Biochemist: Which surface of the target does this minibinder cover?

Structural biologist: The target is a glutathione S-transferase from Acuticoccus. The binder lies across several polar loops, a helix bearing hydrophobic side chains and an arginine, and the proline-rich C-terminal tail. All structures and binding effects here are computed predictions, not laboratory measurements.

Biochemist: The target sequence is: MGAPMITVLGRATSANVQRVMWTIAELGIEYKRVDVGGAFGGNDTPEYLAKNPHGLVPTIETDDGRVMWESAAIVRWLALHDPERRLWPTSGQEELSADMWAEWAARYIENPLLQMFIALVRTRTADRDWGKIREIGSRIHKGLAAAEPFLAERPFLAGDRLSIADINFGLLLYRYYEMEIERPDLPAVAAYYQRLTERPAYAEHVMIDFSFARPPE

The 93-residue starting binder, our initial baseline, is: NEVFAYLDDVVDDDELGLDELIAQVASFVRLHEEDQRRGKPRPWLTPRIGRSLRGLLRDLRAAAARFEAAGDHGASSAEARREARRLMRKHSR

Backbone model:
């Protein structure tokens, strides 16, 4: 199959862009990324809004004229259209498992982690509410604890292979482990994160410094 | 400018709303007012930038009030973000 080149419109520092870039790299898809959004701007022009009416990143374009937005939808579409099914399992049970865990990650991990990122990273040191931070941390821990027994028994969230579940969950662990927060002992989750950091695609596209998000002090 | 560059990242984050942008701008305005009282402005938050942020805060709050007054038929999240970007450009000049 001749894979069309994908243009990714979005700054590398956006977590949602990182989700798409990690997927593209795992699937071996030819791509070009263009800086758009944040300090780069370019996402509120009439031309951009004709592609993505929300004016957000990422937006992808294929060389055969398709335009897509919503990073989770992009990930799912790319995984489903990979002829080798590298991120989308071929059995019905494994497929359901991957999709369930991908949804779980968005609901139970990503949401409280965003709240933590705001409360800690995007808040000036003097303004931080440590009671709130501890409460959010407790929510994150409760969510991660649900994954611990499964990751004690298998190398990836939905089974023996990397899948869209890991794209959506594992993406979040870089920021989780890099933020200065108390982290209860979850050895299987920690070992899982270590396995992800050893993947070239994860190291290159997900493990990106987030100091841009810190306000001036 | 460093503050406006930072605020562009806040506006572009689709998981943050107009209320969070307002909170961020308000925090810098409070910091500017503290610097004025001390007579010791930090280099990245000059009195000129502080005045711009005060104007931006006023305009963002007015926009938020207009969207809320429109109720269920008011501006979508995308419209609020476009207006916030417009106000940011107005005050960053």
């Amino acid at each position: 199959m001749g894979a069309p080149m994908i243009t990714v419109l979005g700054r590398a520092t956006s977590a949602n862009v990182q989700r798409v870039m990690w997927t593209i790299a795992e699937l071996g898809i030819e791509y070009k990324r263009v800086d758009v959004g944040g300090a780069f701007g370019g996402n509120d022009t009439p031309e951009y809004l004709a592609k993505n009416p929300h004016g957000l990143v990422p937006t992808i374009e294929t060389d055969d004229g398709r335009v897509m937005w919503e990073s989770a939808a992009i990930v799912r579409w790319l995984a489903l259209h990979d002829p080798e099914r590298r991120l989308w399992p071929t059995s019905g049970q494994e497929e359901l498992s991957a999709d369930m865990w991908a949804e779980w990650a968005a609901r139970y991990i990503e949401n409280p982690l965003l709240q933590m990122f705001i409360a800690l990273v995007r808040t000036r040191t003097a303004d931080r509410d440590w009671g709130k931070i501890r409460e959010i941390g407790s929510r994150i821990h409760k969510g991660l604890a649900a994954a611990e027994p499964f990751l004690a028994e298998r190398p990836f969230l939905a089974g023996d292979r990397l899948s869209i579940a890991d794209i959506n969950f594992g993406l979040l662990l870089y920021r989780y482990y890099e933020m200065e927060i108390e982290r209860p002992d979850l050895p299987a989750v920690a070992a899982y994160y270590q396995r992800l950091t050893e993947r070239p695609a994860y190291a290159e596209h997900v493990m990106i410094d987030f100091s841009f998000a810190r306000p001036p002090e | 400018n460093e503050v406006f560059a930072y605020l562009d990242d806040v506006v572009d984050d689709d998981e943050l709303g107009l209320d969070e942008l307002i909170a961020q701008v308000a925090s810098f305005v409070r910091l500017h007012e503290e610097d004025q009282r001390r007579g010791k402005p930090r280099p990245w938050l000059t009195p000129r930038i502080g005045r711009s942020l005060r104007g931006l805060l006023r305009d963002l709050r007015a926009a938020a009030a207009r969207f809320e007054a429109a109720g269920d038929h008011g501006a979508s999240s995308a419209e609020a973000r476009r207006e916030a970007r417009r106000l940011m450009r107005k005050h960053s000049r």

Is the binder variant Tyr6Asp + Asp12Met + Leu16Met worth pursuing?

Structural biologist: No, it is predicted to bind far worse. In the baseline, Tyr6 rests on the target's tail, Asp12 pairs with target Arg11, and Leu16 meets target Ile118 and Arg122. The variant cannot be placed reliably, so its contacts are unknown.

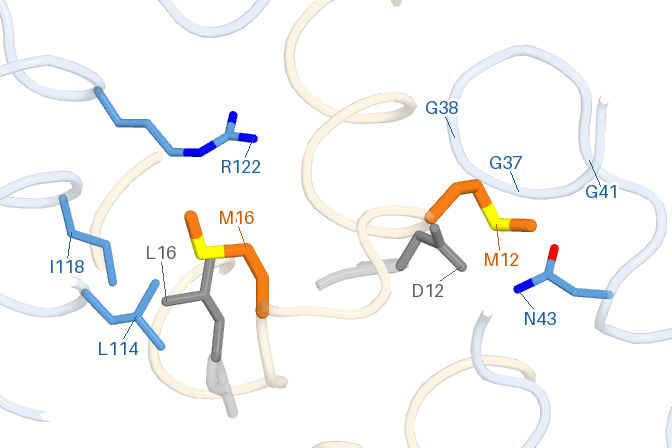
Asp12Met and Leu16Met near target Gly38, Asn43, Ile118 and Arg122, with old side chains gray, new ones orange and target residues blue. Dashes in these pictures mark polar contacts in a single prediction; only those that persist from model to model count as bonds in the text.

Biochemist: What happens to binding with Asp12Glu + Gln24Tyr + Arg89Leu?

Structural biologist: It likely goes down. Glu12 keeps the charge but loses the bonds to target Arg11, Gly38 and Asn43. Tyr24 leans on target Arg122 instead of hydrogen-bonding to its backbone, and Leu89 gives up a salt bridge to target Asp44. Any of these polar losses could contribute.

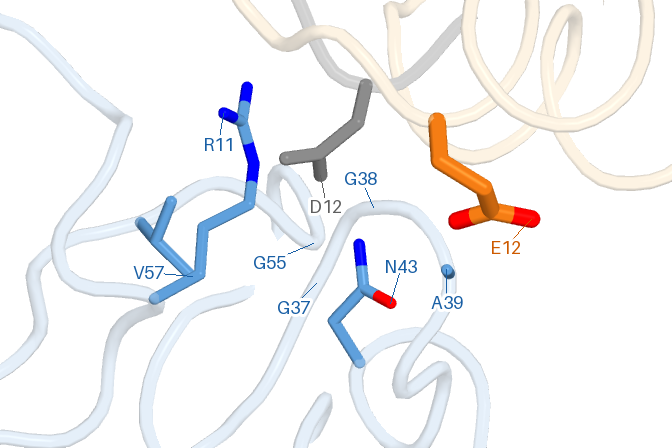
Asp12Glu near target Arg11, Gly38 and Asn43.

Biochemist: True or false: Glu2Ser + Asp8Asn + Asp13Val strengthens binding.

Structural biologist: False; predicted binding is essentially unchanged, so the baseline stays. Ser2 eases away from target Pro216, while binder positions 8 and 13 only graze the target before and after, which may explain the tolerance.

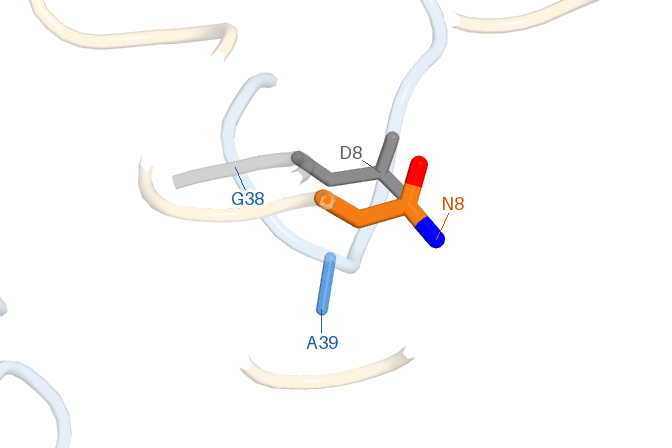
Asp8Asn beside target Gly38 and Ala39.

Biochemist: Is Tyr6Met + Asp9Ala + Arg82Leu worth pursuing?

Structural biologist: No, modelled binding is worse. Tyr6 spans target Ala213 through Pro216 and hydrogen-bonds to the target's Arg122 backbone, whereas Met6 holds only Pro215. A flexible chain probably replaces a broad ring poorly. Ala9 still meets target Phe212, and Leu82 draws back from target Leu49.

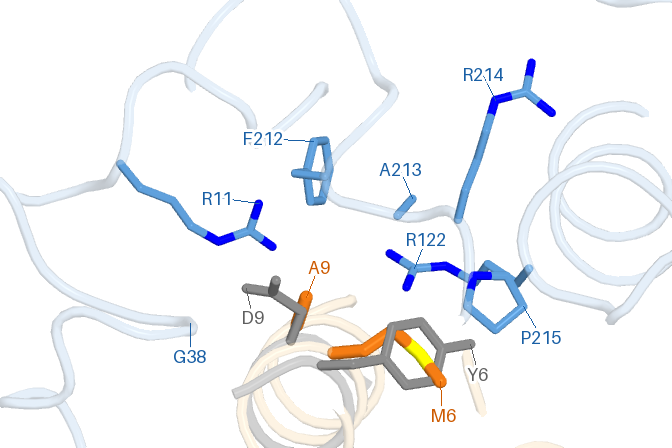
Tyr6Met and Asp9Ala with target Arg122, Phe212 and Pro215.

Biochemist: What happens with Glu2Tyr + Asp14Phe + Trp44Asn?

Structural biologist: Predicted binding drops sharply. Phe14 trades target Leu56 for Leu114, Phe117 and Arg122. Trp44 lies against target Pro216 and Glu217, but Asn44 only brushes the proline, as does Tyr2. The looser hold on the tail may outweigh the new hydrophobic contacts.

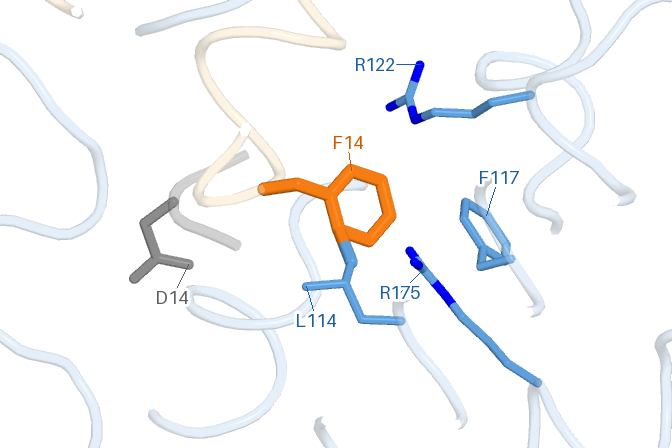
Asp14Phe near target Leu114, Phe117 and Arg122, with the old binder overlaid on the new pose.

Biochemist: True or false: Asp8Phe + Trp44Phe + Ala64Asn strengthens binding.

Structural biologist: False; computed binding is about the same, and none is carried forward. Phe44 preserves the contacts with target Pro216 and Glu217, suggesting that a smaller ring suffices. Binder position 8 stays peripheral, and 64 has no stable contact.

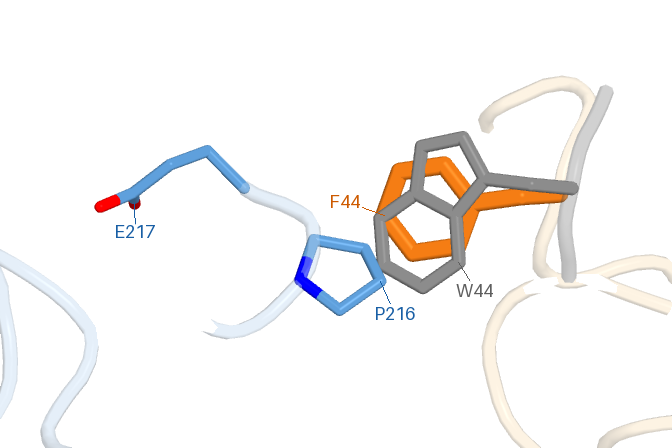
Trp44Phe beside target Pro216 and Glu217.

Biochemist: Is Asp14Val + Ser27Tyr + Ala78Ser worth pursuing?

Structural biologist: No, it is expected to bind much worse. Val14 still meets target Leu56, Tyr27 shifts a hydrogen bond from target Asp127 to Arg124, and Ser78 gains one to target His54. The cost may lie elsewhere: binder Leu31 leaves target Arg124, and binder Asp12 and Arg42 lose their bonds to target Arg11 and Glu217, respectively.

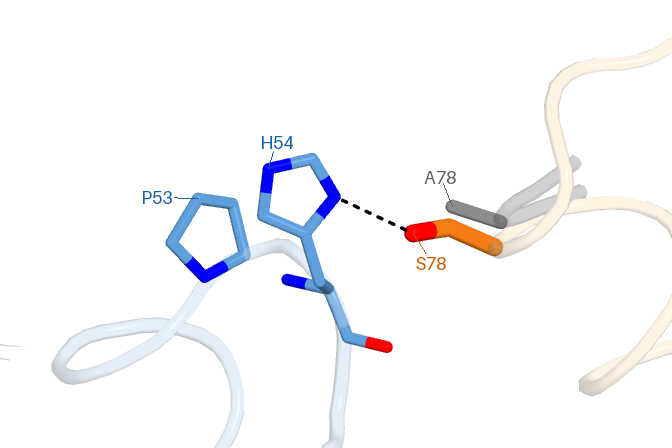
Ala78Ser beside target Pro53 and His54.

Biochemist: What happens with Tyr6Trp + Glu15Tyr + Ala78Phe?

Structural biologist: Predicted binding goes up, and this becomes the baseline. Trp6 still covers the target's tail and now rests on its Arg122, exchanging the hydrogen bond there for bonds to the Ala213 and Arg214 backbone. Tyr15 removes a negative charge close to target Glu110, and Phe78 puts a ring against target His54. Each could help, though their shares cannot be separated. Binder Asp12 loses its salt bridge to target Arg11, so that pairing seems dispensable here.

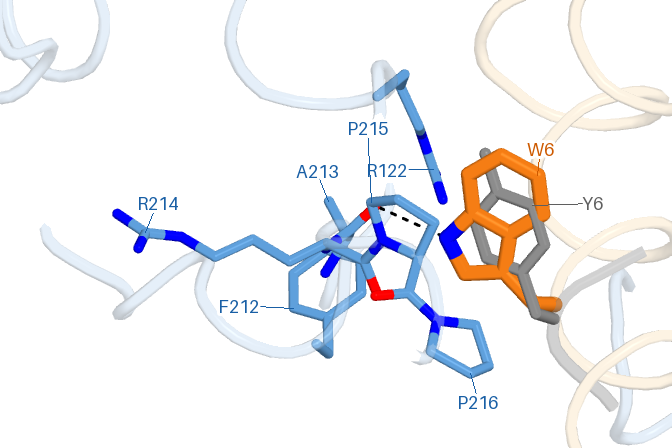
Tyr6Trp with target Arg122 and Phe212 through Pro216.

Biochemist: True or false: Leu16Arg + Phe78Val + Arg89Lys strengthens binding.

Structural biologist: False; modelled binding gets far weaker. In this baseline, Leu16 nestles among target Leu114, Gln115 and Ile118. Arg16 retains only Ile118, and its charge probably suits that largely hydrophobic patch poorly. Val78 hardly reaches target His54, while Lys89 preserves the salt bridge to target Asp44.

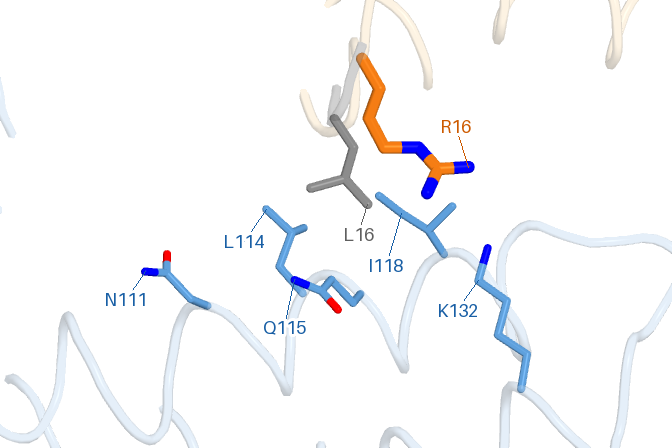
Leu16Arg near target Leu114, Gln115 and Ile118.

Biochemist: Is Asp8Leu + Leu16Phe + Trp44Tyr worth pursuing?

Structural biologist: No, it is predicted to bind worse. Phe16 loses leucine's hold on the target helix, perhaps because a rigid ring fits badly, and Leu8 slips from target Gly38. Tyr44 adds hydrogen bonds to the backbone of target Pro216 and Glu217, apparently without compensating.

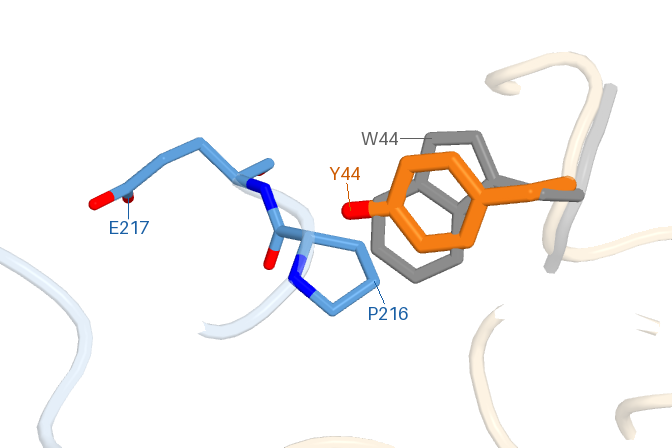
Trp44Tyr beside target Pro216 and Glu217.

Biochemist: What happens with Val10Phe + Glu20Asp + Gln24Ala?

Structural biologist: Computed binding goes up, and all three substitutions join the baseline. Val10 meets only target Arg122, whereas Phe10 also reaches Ile118, plausibly burying more nonpolar surface. Asp20 settles against that isoleucine too, and Ala24 gives up only glancing contacts. The gain belongs to the set.

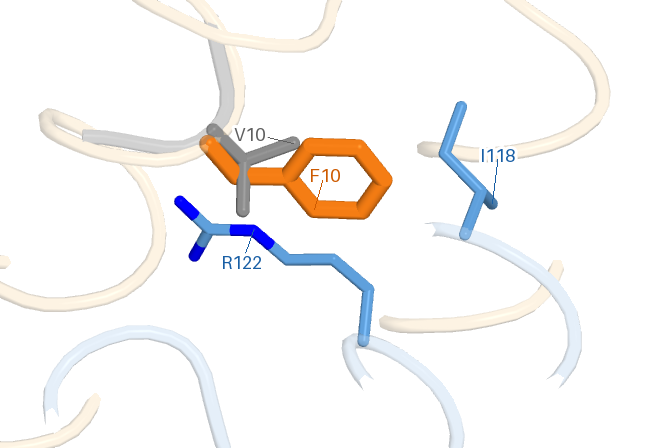
Val10Phe beside target Ile118 and Arg122.

Biochemist: True or false: Trp6Glu + Trp44Val + Arg81Ile strengthens binding.

Structural biologist: False; predicted binding gets much weaker. Glu6 merely skims the target's tail, without tryptophan's hydrogen bonds, and Val44 loses its hold there. Ile81 still meets target Leu56, so removing both rings from the tail is the likelier cause. Prolines generally stack well against aromatic faces.

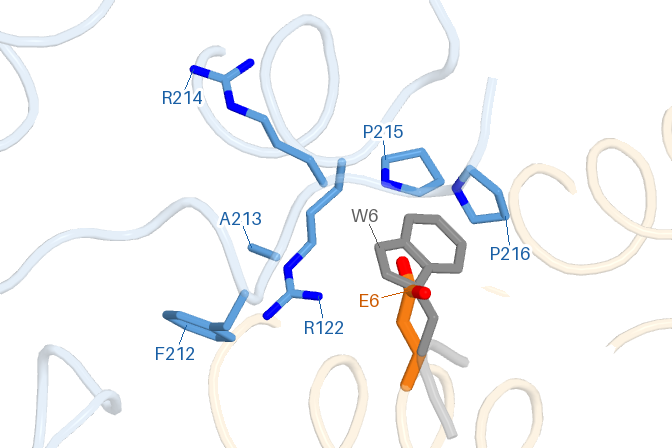
Trp6Glu with target Arg122 and Phe212 through Pro216.

Biochemist: Is Phe10Val + Leu16Pro + Phe78Ala worth pursuing?

Structural biologist: No, modelled binding is far worse. Val10 loses target Ile118, Pro16 loses target Leu114 and Gln115, and Ala78 scarcely reaches target His54. Thinner packing at all three sites probably contributes, and proline may also constrain the binder's loop.

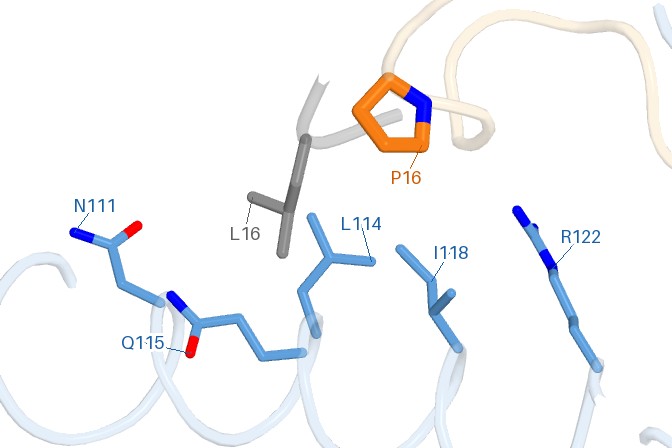
Leu16Pro near target Leu114, Gln115 and Ile118.

Biochemist: What happens with Asp9Lys + Arg30Val + Phe78His?

Structural biologist: Binding is expected to fall steeply. Asp9 forms a salt bridge with target Arg11 and a hydrogen bond to the target's Ala39 backbone; Lys9 reverses the charge and just rests on target Gly38. Val30 loses a salt bridge to target Asp127, while His78 stays against target His54. Lost charge pairing is a plausible explanation.

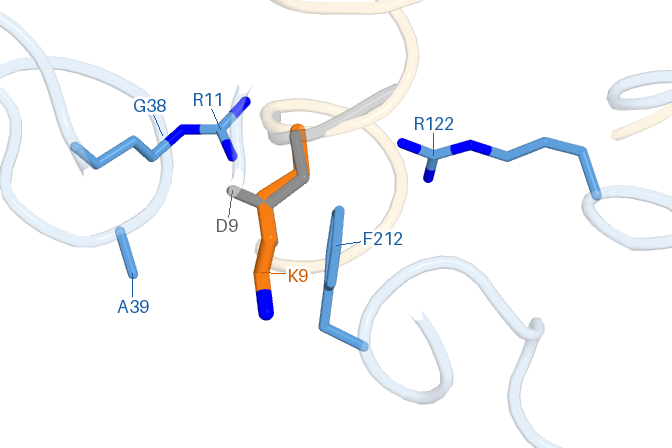
Asp9Lys near target Arg11, Gly38 and Ala39.

Biochemist: True or false: Glu2Tyr + Ala5Tyr + Ser27Gln strengthens binding.

Structural biologist: False; computed binding gets weaker. Tyr2 still lies on target Pro216, and Tyr5 finds no lasting partner. Ser27 hydrogen-bonds to target Arg124 and Asp127, whereas the longer Gln27 bonds to the backbone of target Arg122 and Arg124. These exchanges do not clearly explain the decline.

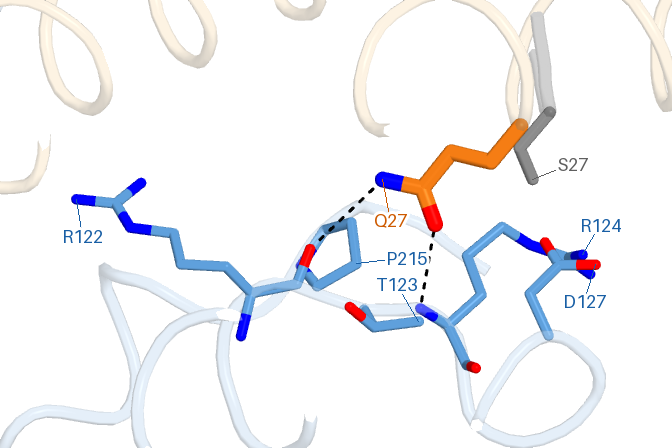
Ser27Gln near target Arg122, Arg124 and Asp127.

Biochemist: Is Asp12Asn + Asp20Lys + Ser27Tyr worth pursuing?

Structural biologist: No, it is predicted to bind far worse. Asn12 moves from target Gly38 and Asn43 to Leu56 and Val57. Lys20 still touches target Ile118 but brings a positive charge near target Lys132, and Tyr27 loses serine's hydrogen bonds while gaining one to the target's Pro216 backbone. Repulsion and rearranged bonding may both matter.

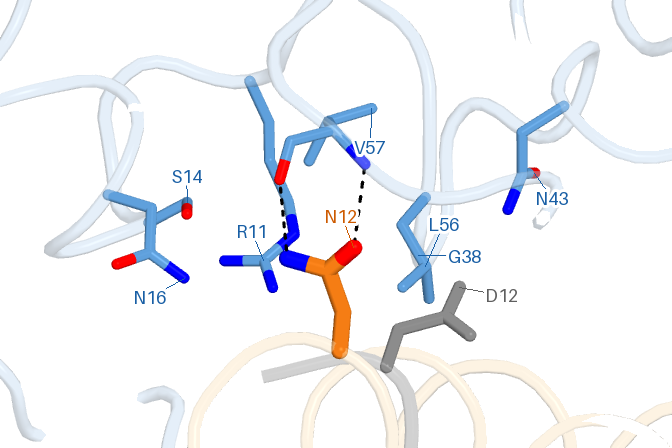
Asp12Asn with target Gly38, Asn43, Leu56 and Val57.

Biochemist: What happens with Asp14Tyr + Arg85Gln + Arg89Lys?

Structural biologist: Modelled binding goes down a long way. In this baseline, Asp14 lies against target Leu114 and Phe117 and pairs with Arg122. Tyr14 sits on target Leu56 instead, and binder Phe10 loses target Ile118. Gln85 sheds only faint contacts and Lys89 keeps target Asp44, so suspicion falls on position 14.

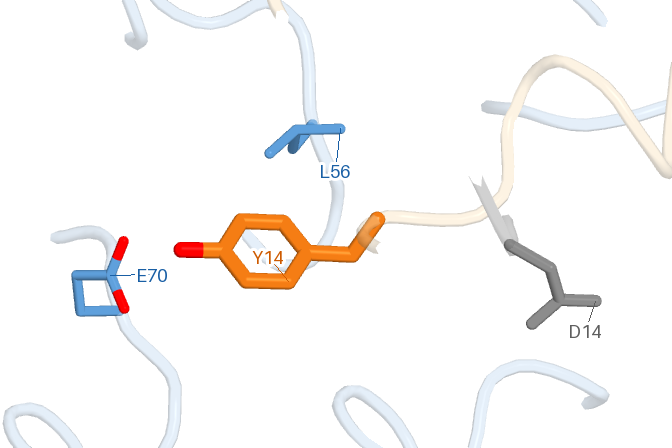
Asp14Tyr near target Leu56 and Glu70, with the old binder overlaid on the new pose.

Biochemist: True or false: Trp6Tyr + Leu16Phe + Trp44Tyr strengthens binding.

Structural biologist: False; predicted binding gets weaker. Tyr6 covers the same stretch but hydrogen-bonds to the backbone of target Arg122 instead of Ala213 and Arg214. Phe16 again loses the target helix, while Tyr44 stays on the tail. Those two substitutions appear only together, so their effects remain entangled.

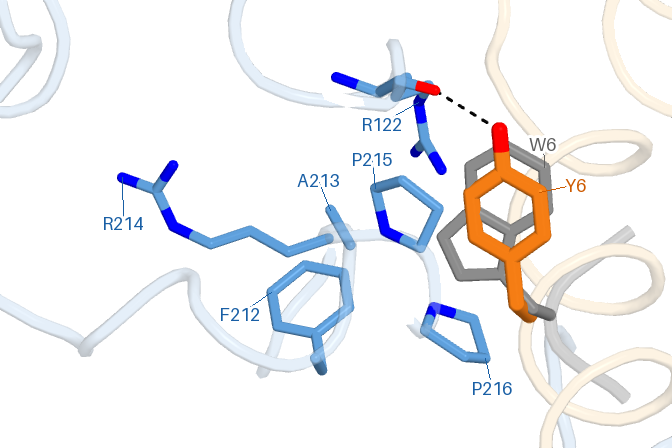
Trp6Tyr with target Arg122 and Phe212 through Pro216.

Biochemist: Which design comes out best overall?

Structural biologist: The one combining Tyr6Trp + Glu15Tyr + Ala78Phe with Val10Phe + Glu20Asp + Gln24Ala. It is predicted to bind far better than the start, with a confidently modelled interface.

Its sequence is: NEVFAWLDDFVDDDYLGLDDLIAAVASFVRLHEEDQRRGKPRPWLTPRIGRSLRGLLRDLRAAAARFEAAGDHGASSFEARREARRLMRKHSR

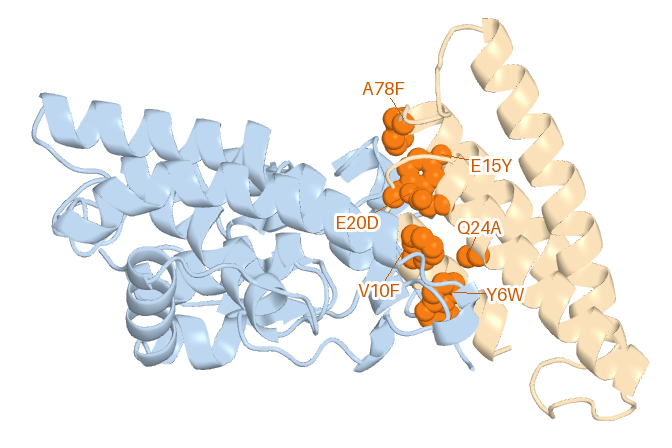
The whole final complex, with the target pale blue, the binder pale orange and side chains that differ from the start as orange spheres.

Biochemist: So what does this target want from a binder?

Structural biologist: The substitutions come in groups, so preferences at single positions are inferences. The predictions favor aromatic rings on the target's tail: tryptophan at binder position 6, and tryptophan or perhaps phenylalanine at 44. They also favor binder Phe10 and Leu16 around target Ile118, and binder Phe78 against target His54.

Around that packing, they favor matched polar groups. Binder Asp9 and Asp13 pair with target Arg11, binder Asp14 with target Arg122, and binder Arg30 and Arg89 with target Asp127 and Asp44, respectively. Binder Asp12 and Ser27 supply hydrogen bonds from short side chains.

The predictions argue against stripping rings from the tail, replacing binder Leu16, putting hydrophobic residues at 14 or bulky ones at 27, and placing positive charges near target Arg11 or Lys132. Even conservative changes at binder Asp12 alter its modelled contacts, so length and shape appear to matter alongside charge.